# Minibinder substitutions against a DUF721 domain-containing protein

Target, a DUF721 domain-containing protein from Bacteroidota: MEVFLPMKRQQTRALNEILEQTLNETGLAAGLETLRIHNAWNELIGEAAVKECGERSFREGVYTVRVKSSVLRCQLDMQKVFLTGKINALLNKTLVREIVIH

Starting minibinder, 94 residues: SNMSKPQLAAAIQSAKKRMEALAENEIPHAQLMSRISTVTSVAEAIGDKKSQKKLKKLAKRAEKAGDDQKKLKKIHLELVDTIAAVLSVIAASV

Structure prediction before any mutation:
């Protein structure tokens, strides 16, 4: 007697397909990408420094961060090329082309 | 495309209902564990700590449930709720 395992795999794939379809149809795939970058930034610079950050955005490879503290802003700006490499390493993918510190 | 916040909420609810319908079926223990793990990876990647805590509890319950389909189905339906919550966190970021 042959047990038809494709039925159970189809159910698992169907749920994953609904999730993927929803992300694509809603445009949330870009939102997911942005949240991954925010989380990697937070991990990289630490909780205390994140509290000194204001508005953040990601568009067309550019991650923009407003930094409230002028001392921290200068420090991060001096390191932005290095931080770009580190954030992509945390992501295991080259998503960020440039970091802009304001 | 840019959806309005009500449109995003409606799309998430539609996806939730479709996933709930699939979750009414029996699921092998190993497949449920794998699905919990996948959603956990997404929650971790986006920094969704609230969902991470719920997923950790679901994983422990699923490990203890063994092949008890009543327990696995309940956990699977709760996982669908958590997936909807994760999608909502993502939606709030746009």
């Amino acid at each position: 007697m042959e047990v038809f395992l494709p039925m159970k795999r189809q159910q698992t794939r169907a749920l994953n397909e609904i999730l993927e379809q929803t992300l694509n149809e809603t445009g949330l795939a870009a939102g997911l990408e942005t949240l991954r970058i925010h989380n990697a930034w937070n991990e990289l610079i630490g909780e205390a420094a994140v509290k000194e950050c204001g508005e953040r955005s990601f568009r067309e490879g550019v991650y923009t961060v407003r930094v409230k503290s002028s001392v921290l802003r200068c420090q991060l700006d001096m390191q932005k090329v290095f931080l770009t490499g580190k954030i992509n390493a945390l992501l295991n993918k080259t998503l960020v082309r440039e970091i802009v510190i304001h | 495309s840019n959806m309005s916040k009500p449109q995003l909420a409606a799309a998430i609810q539609s996806a939730k209902k479709r996933m709930e319908a699939l979750a009414e079926n029996e699921i092998p223990h190993a497949q449920l564990m794998s699905r919990i793990s996948t959603v956990t990876s997404v929650a971790e990647a986006i920094g969704d700590k609230k969902s991470q805590k719920k997923l950790k509890k679901l994983a422990k319950r699923a490990e203890k449930a063994g092949d008890d389909q009543k327990k696995l189905k309940k956990i699977h339906l709760e996982l669908v709720d958590t997936i909807a919550a994760v999608l909502s966190v993502i939606a709030a970021s746009v």

The site is a helical stretch of the target running from about K8 to N39. It begins with polar residues such as Q11 and T12, continues through a leucine-rich surface that includes L15, L19, L23, L28, L32 and L35, and ends at R36 and N39. All structures and binding changes here are computed, and none has been checked by measurement.

## Helices 2 and 4 along the target's leucines

The first mutant carries L87V in binder helix 4. The starting design cannot be placed reliably on the target, so there is no telling what L87 touches in it. Applied to that design, L87V is predicted to disfavor binding and is dropped. Valine is shorter than leucine and less comfortable in a helix, but the mutant has no reliable placement either, so contacts cannot explain the result.

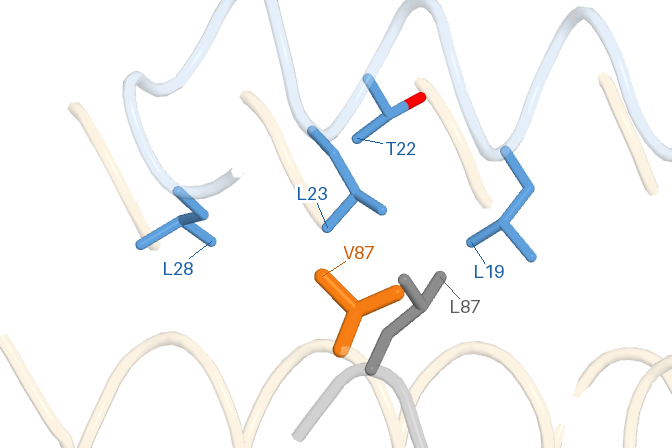
L87V, with the old side chain in gray, the new one in orange and target L19, T22, L23 and L28 in blue. Only one of the repeated predictions is pictured each time, with dashes for its possible hydrogen bonds; the text counts only contacts that most of the models share.

R35S replaces a long, positively charged side chain in binder helix 2, whose partners in the starting design are likewise unknown. According to the prediction, this mutant binds far better, and it becomes the best design so far. The binder now takes up a well-defined position, with its S35 against target L15. A plausible reading is that arginine fits poorly beside this leucine, or that its charge is unwelcome near the target's basic N-terminal stretch.

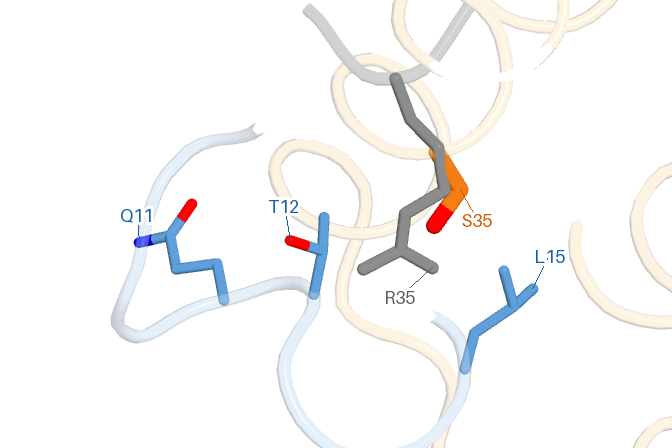
R35S with target Q11, T12 and L15.

I90L, made on top of R35S, changes a helix 4 residue that rests against target L28, G31, L32 and L35. Adding it should make binding much tighter in the model, and R35S+I90L is carried forward as the best design so far. Binder L90 keeps only target L28 and L32. Elsewhere, hydrogen bonds appear from binder S1 to the backbone of target T26, from binder S35 to target N16 and from binder S41 to target R36, while binder I46 eases off target L32. Leucine is as large as isoleucine but branches farther from the backbone and suits a helix better, which may let the whole binder seat more favorably.

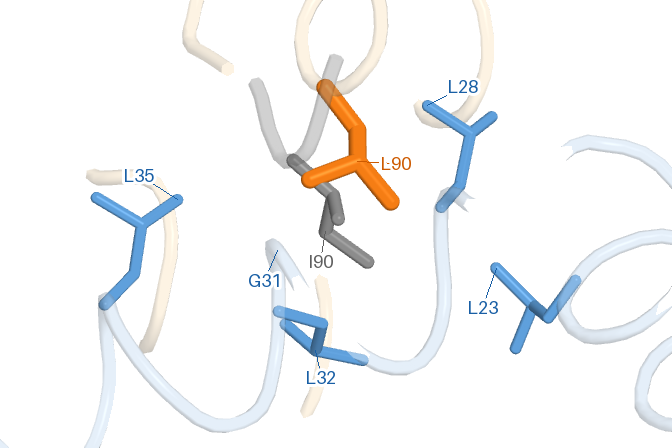
I90L with target L23, L28, G31, L32 and L35.

V39W puts a large aromatic ring in binder helix 2, where valine only grazes target L19. Predicted affinity after this substitution stands below that of the best design so far, so valine stays. The tryptophan does lie against target L19, as do binder M19 and I83. However, binder L87 loses that leucine, and binder S35 loses both target L15 and N16. The ring probably makes room for itself at the expense of the existing fit.

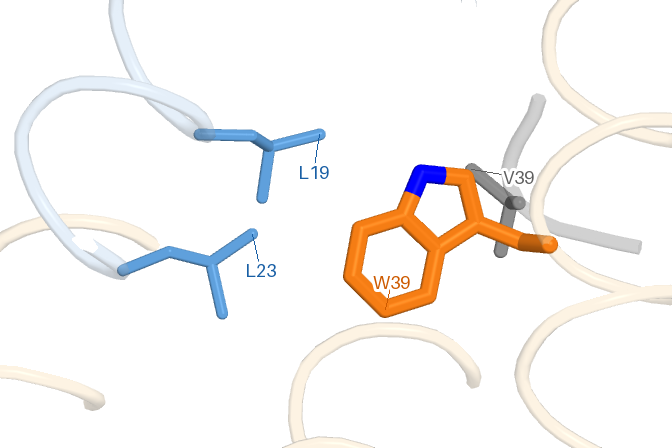
V39W with target L19 and L23.

## The ends of the target's first helical stretch

Q31E adds a charge to binder helix 2 with little change in shape. The glutamine lies against target K8, Q11 and T12 and hydrogen-bonds to the backbone of K8 and T12. Taken alone, the mutant may well bind as tightly as the best design so far, going by the calculation, and it is not kept. Binder E31 loses those contacts and merely brushes target A14. Glutamate has no amide to donate a hydrogen bond, which could account for the loss, but the contacts do not explain why it costs nothing apparent.

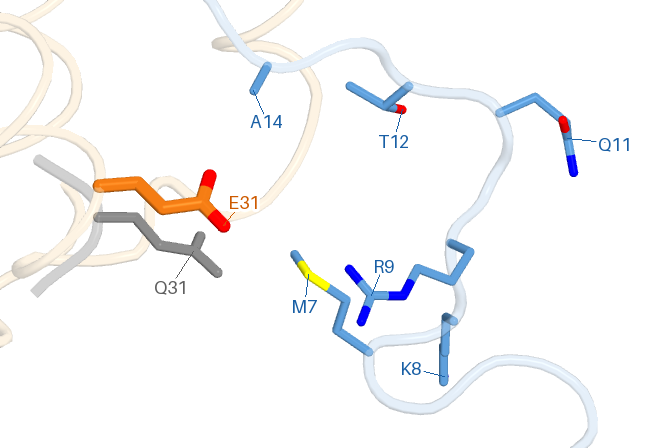
Q31E with target K8, Q11, T12, A14 and their neighbors.

L8A trims a leucine in binder helix 1 that sits on target T26 and L28. Applied to the best design so far, it is computed to be binding-neutral, and leucine is retained. The alanine only skims target T26, and binder S1 loses its hydrogen bond to that residue's backbone. This suggests that neither the leucine's packing nor the terminal hydrogen bond contributes much.

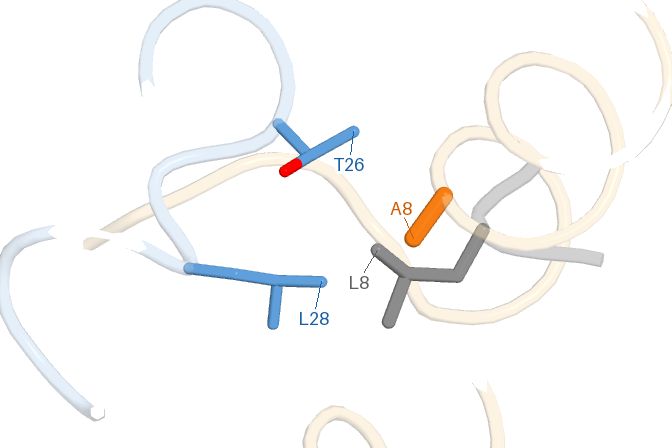
L8A with target T26 and L28.

## Polar positions in helix 2 and the preceding loop

T38R alters a binder threonine that makes only glancing contact with target N16 and L19. According to the prediction, the mutant binds about as well as the best design so far, which stays unchanged. The arginine forms a salt bridge with target E20, and binder H76 comes to rest on target L15. Surface salt bridges often repay little more than the cost of desolvating and ordering the side chains, and that may be the case here.

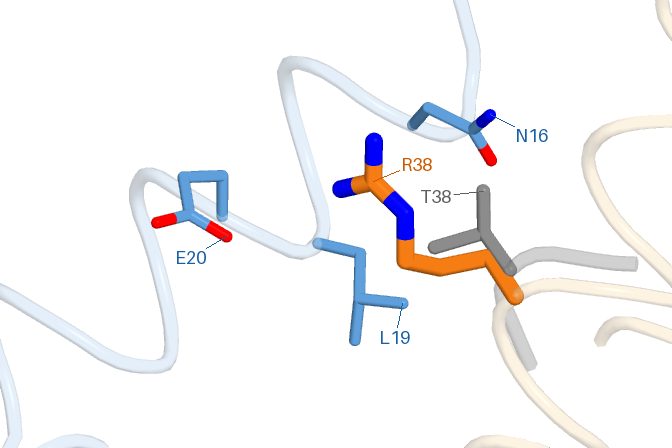
T38R with target N16, L19 and E20.

S35H returns to the binder serine that touches target L15 and hydrogen-bonds to target N16. Adding it is expected to make no real difference to binding, so serine remains. Histidine keeps the contact with target L15 but lacks the hydrogen bond, which therefore looks dispensable. Since a fairly bulky ring is accepted, the earlier gain probably owes more to removing arginine's length or charge than to anything special about serine.

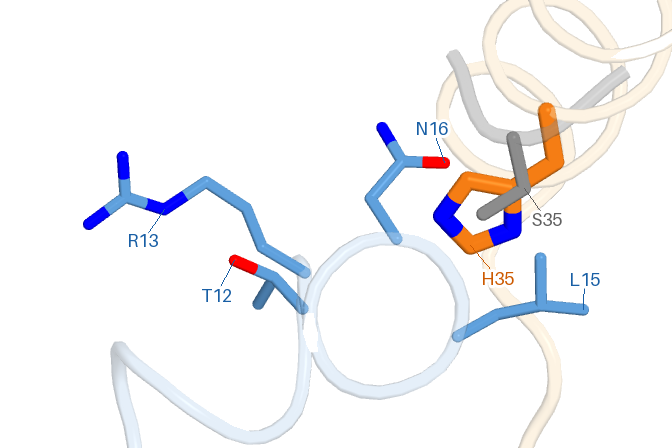
S35H with target T12, R13, L15 and N16.

N25S lies in the binder loop before helix 2, where asparagine has no lasting contact with the target. Computed affinity stands roughly level with that of the best design so far, and the substitution is left out. Serine finds no steady partner either, and binder Q31 stops packing against target T12. Swapping small polar residues outside the contact surface presumably changes little.

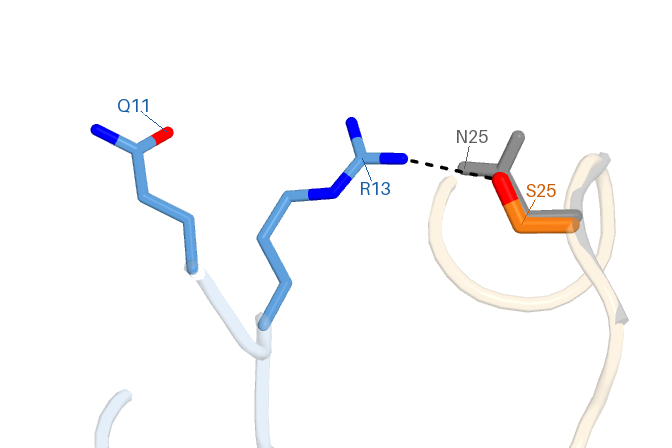
N25S with target Q11 and R13.

## Around target L32, L35 and R36

V94A shortens the binder's C-terminal residue, which leans on target G31 and L35. On its own, this mutant may well match the best design so far in predicted binding, and it is not adopted. Alanine gives up both partners and makes only faint contact with target L28, while the hydrogen bond from binder S1 to target T26 disappears. Chain ends tend to be mobile, so their packing may be worth little.

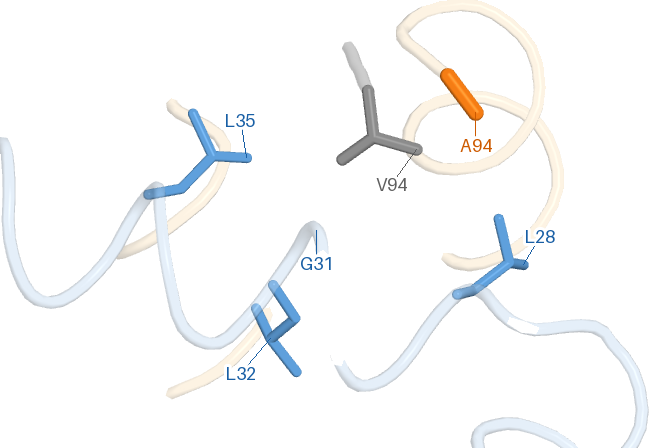
V94A with target L28, G31, L32 and L35.

S93D places an acid at the end of binder helix 4, where serine hardly reaches target L35. The substitution is modelled as binding-neutral, leaving the best design so far as it is. Aspartate is just as loosely engaged with target L35. Binder V94 shifts from target G31 to L28, and binder L8 comes off that same leucine. The new charge can probably stay in water.

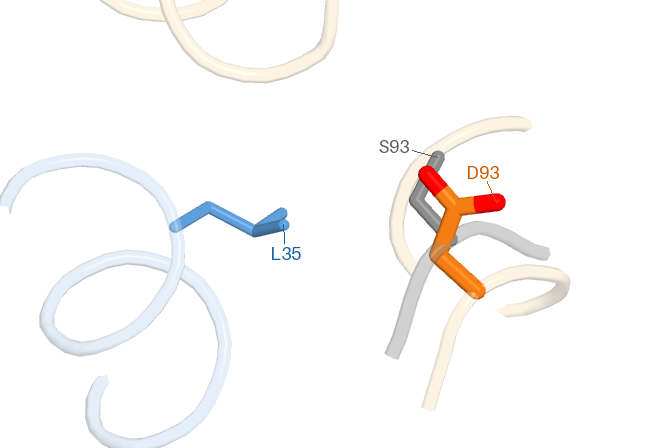
S93D with target L35.

I46Y enlarges a residue in binder helix 2 that lightly touches target L32 and L35. The prediction has this mutant binding worse than the best design so far, and it is discarded. Tyrosine only brushes target L35. Binder H76 picks up target L15, but binder L90 loses target L32 and binder L8 loses target L28. The ring seems to disturb the surrounding fit while adding no close packing of its own.

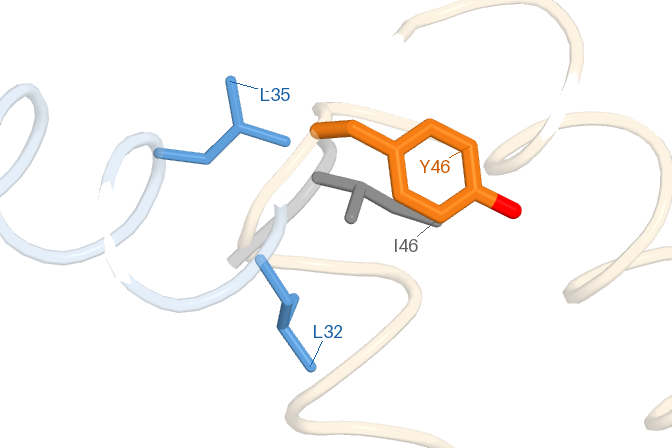
I46Y with target L32 and L35.

V42D introduces a short acid into binder helix 2, in place of a valine nestled against target L32. Adding it should make binding much weaker, by the calculation, so valine is kept. The aspartate still contacts target L32 and even forms a salt bridge with target R36, while binder S1 loses target T26 and binder V94 loses target G31. Holding a carboxylate close to the backbone beside a leucine likely costs more than the salt bridge returns. Aspartate is also a poor helix former.

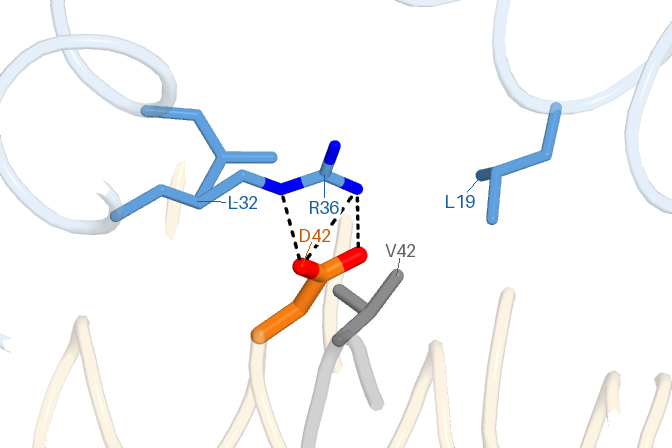
V42D with target L19, L32 and R36.

## Facing the target from T22 to L32

M3K changes a methionine in the binder's N-terminal loop that lies on target T26. Modelled affinity afterward is about level with that of the best design so far, and the substitution is not taken up. Lysine also lies on target T26, although the hydrogen bond from binder S1 is lost. Its long hydrocarbon stem can probably stand in for methionine while the charged tip stays solvated.

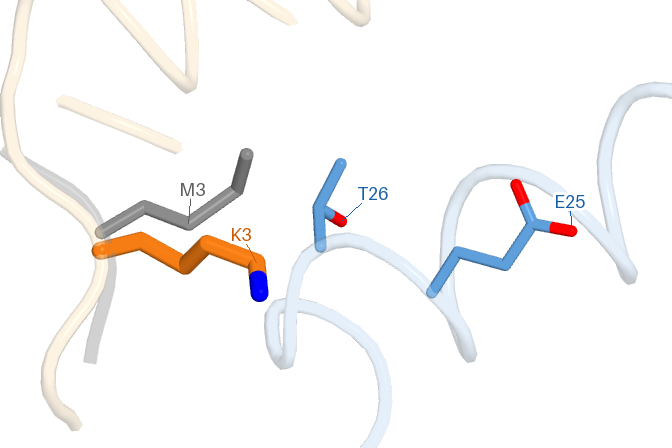
M3K with target E25 and T26.

V42E puts a longer acid in place of the binder valine that contacts target L32. Taken alone, this mutant may well bind as tightly as the best design so far in the prediction, and valine again stays. Glutamate maintains the contact with target L32 and forms no salt bridge. Binder Q31 and S35 stop packing against target T12 and L15 respectively, binder H76 gains target L15, and binder R18 comes near the like charge of target R13. Negative charge alone thus cannot explain the aspartate result. Glutamate's extra methylene may carry the charge clear of the leucine, and it is better suited to a helix.

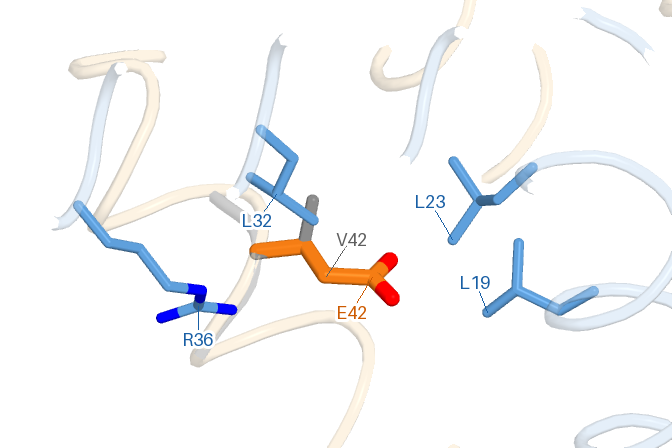
V42E with target L19, L23, L32 and R36.

A15E replaces an alanine in binder helix 1 that sits against target T22. Applied to the best design so far, it is predicted to be binding-neutral and is not retained. Glutamate keeps that contact and adds a hydrogen bond to target T22, but approaches the like charge of target E25. Binder H76 and L79 gain target L15, whereas binder R18 loses target I18 and Q21, and binder S1 loses target T26. The gains and losses may simply cancel.

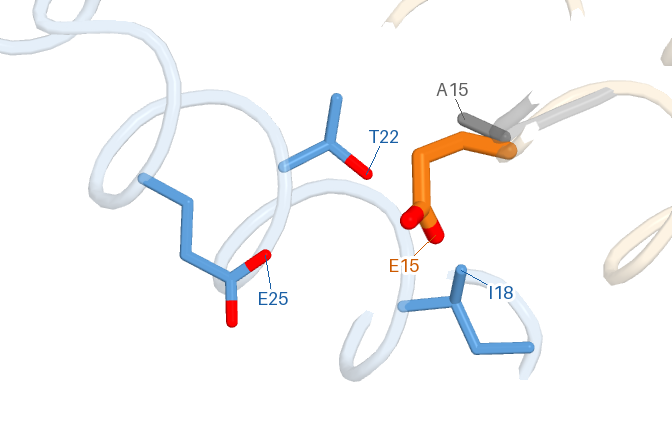
A15E with target I18, T22 and E25.

## The whole interface

The best design overall is R35S+I90L, predicted to bind far better than the start: SNMSKPQLAAAIQSAKKRMEALAENEIPHAQLMSSISTVTSVAEAIGDKKSQKKLKKLAKRAEKAGDDQKKLKKIHLELVDTIAAVLSVLAASV

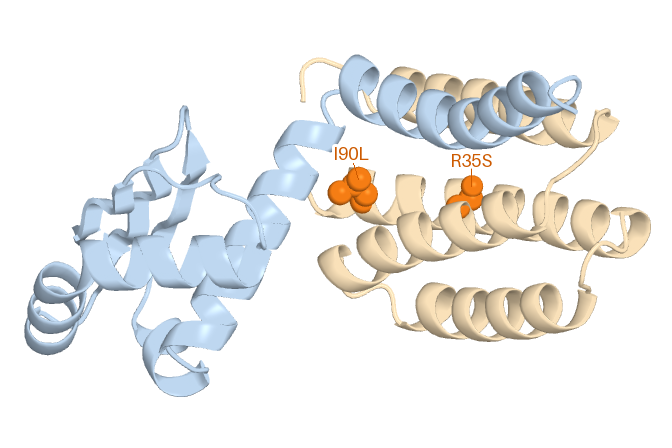
The final complex, with the target in pale blue, the binder in pale orange and the side chains changed by R35S+I90L as orange spheres.

The predictions favor a binder that meets the target's leucines with medium-sized aliphatic side chains. Binder position 90, on target L28 and L32, does much better with leucine than with isoleucine. Binder L87 covers target L19 and L23 in the final model, and valine does worse there in the starting design. Binder position 42, on target L32, accepts valine or glutamate, and position 35, on target L15, accepts serine or histidine. Binder M19 and L22 also cover target L15 and I18, though no mutant tests them.

The predictions argue against arginine at binder position 35, aspartate at 42, tryptophan at 39 and tyrosine at 46. They tolerate the substitutions tried near the chain ends and at polar edge positions, and they show no net reward for the salt bridge at 38 or the hydrogen bond at 15. What they favor most appears to be an undisturbed fit along the leucine-rich surface.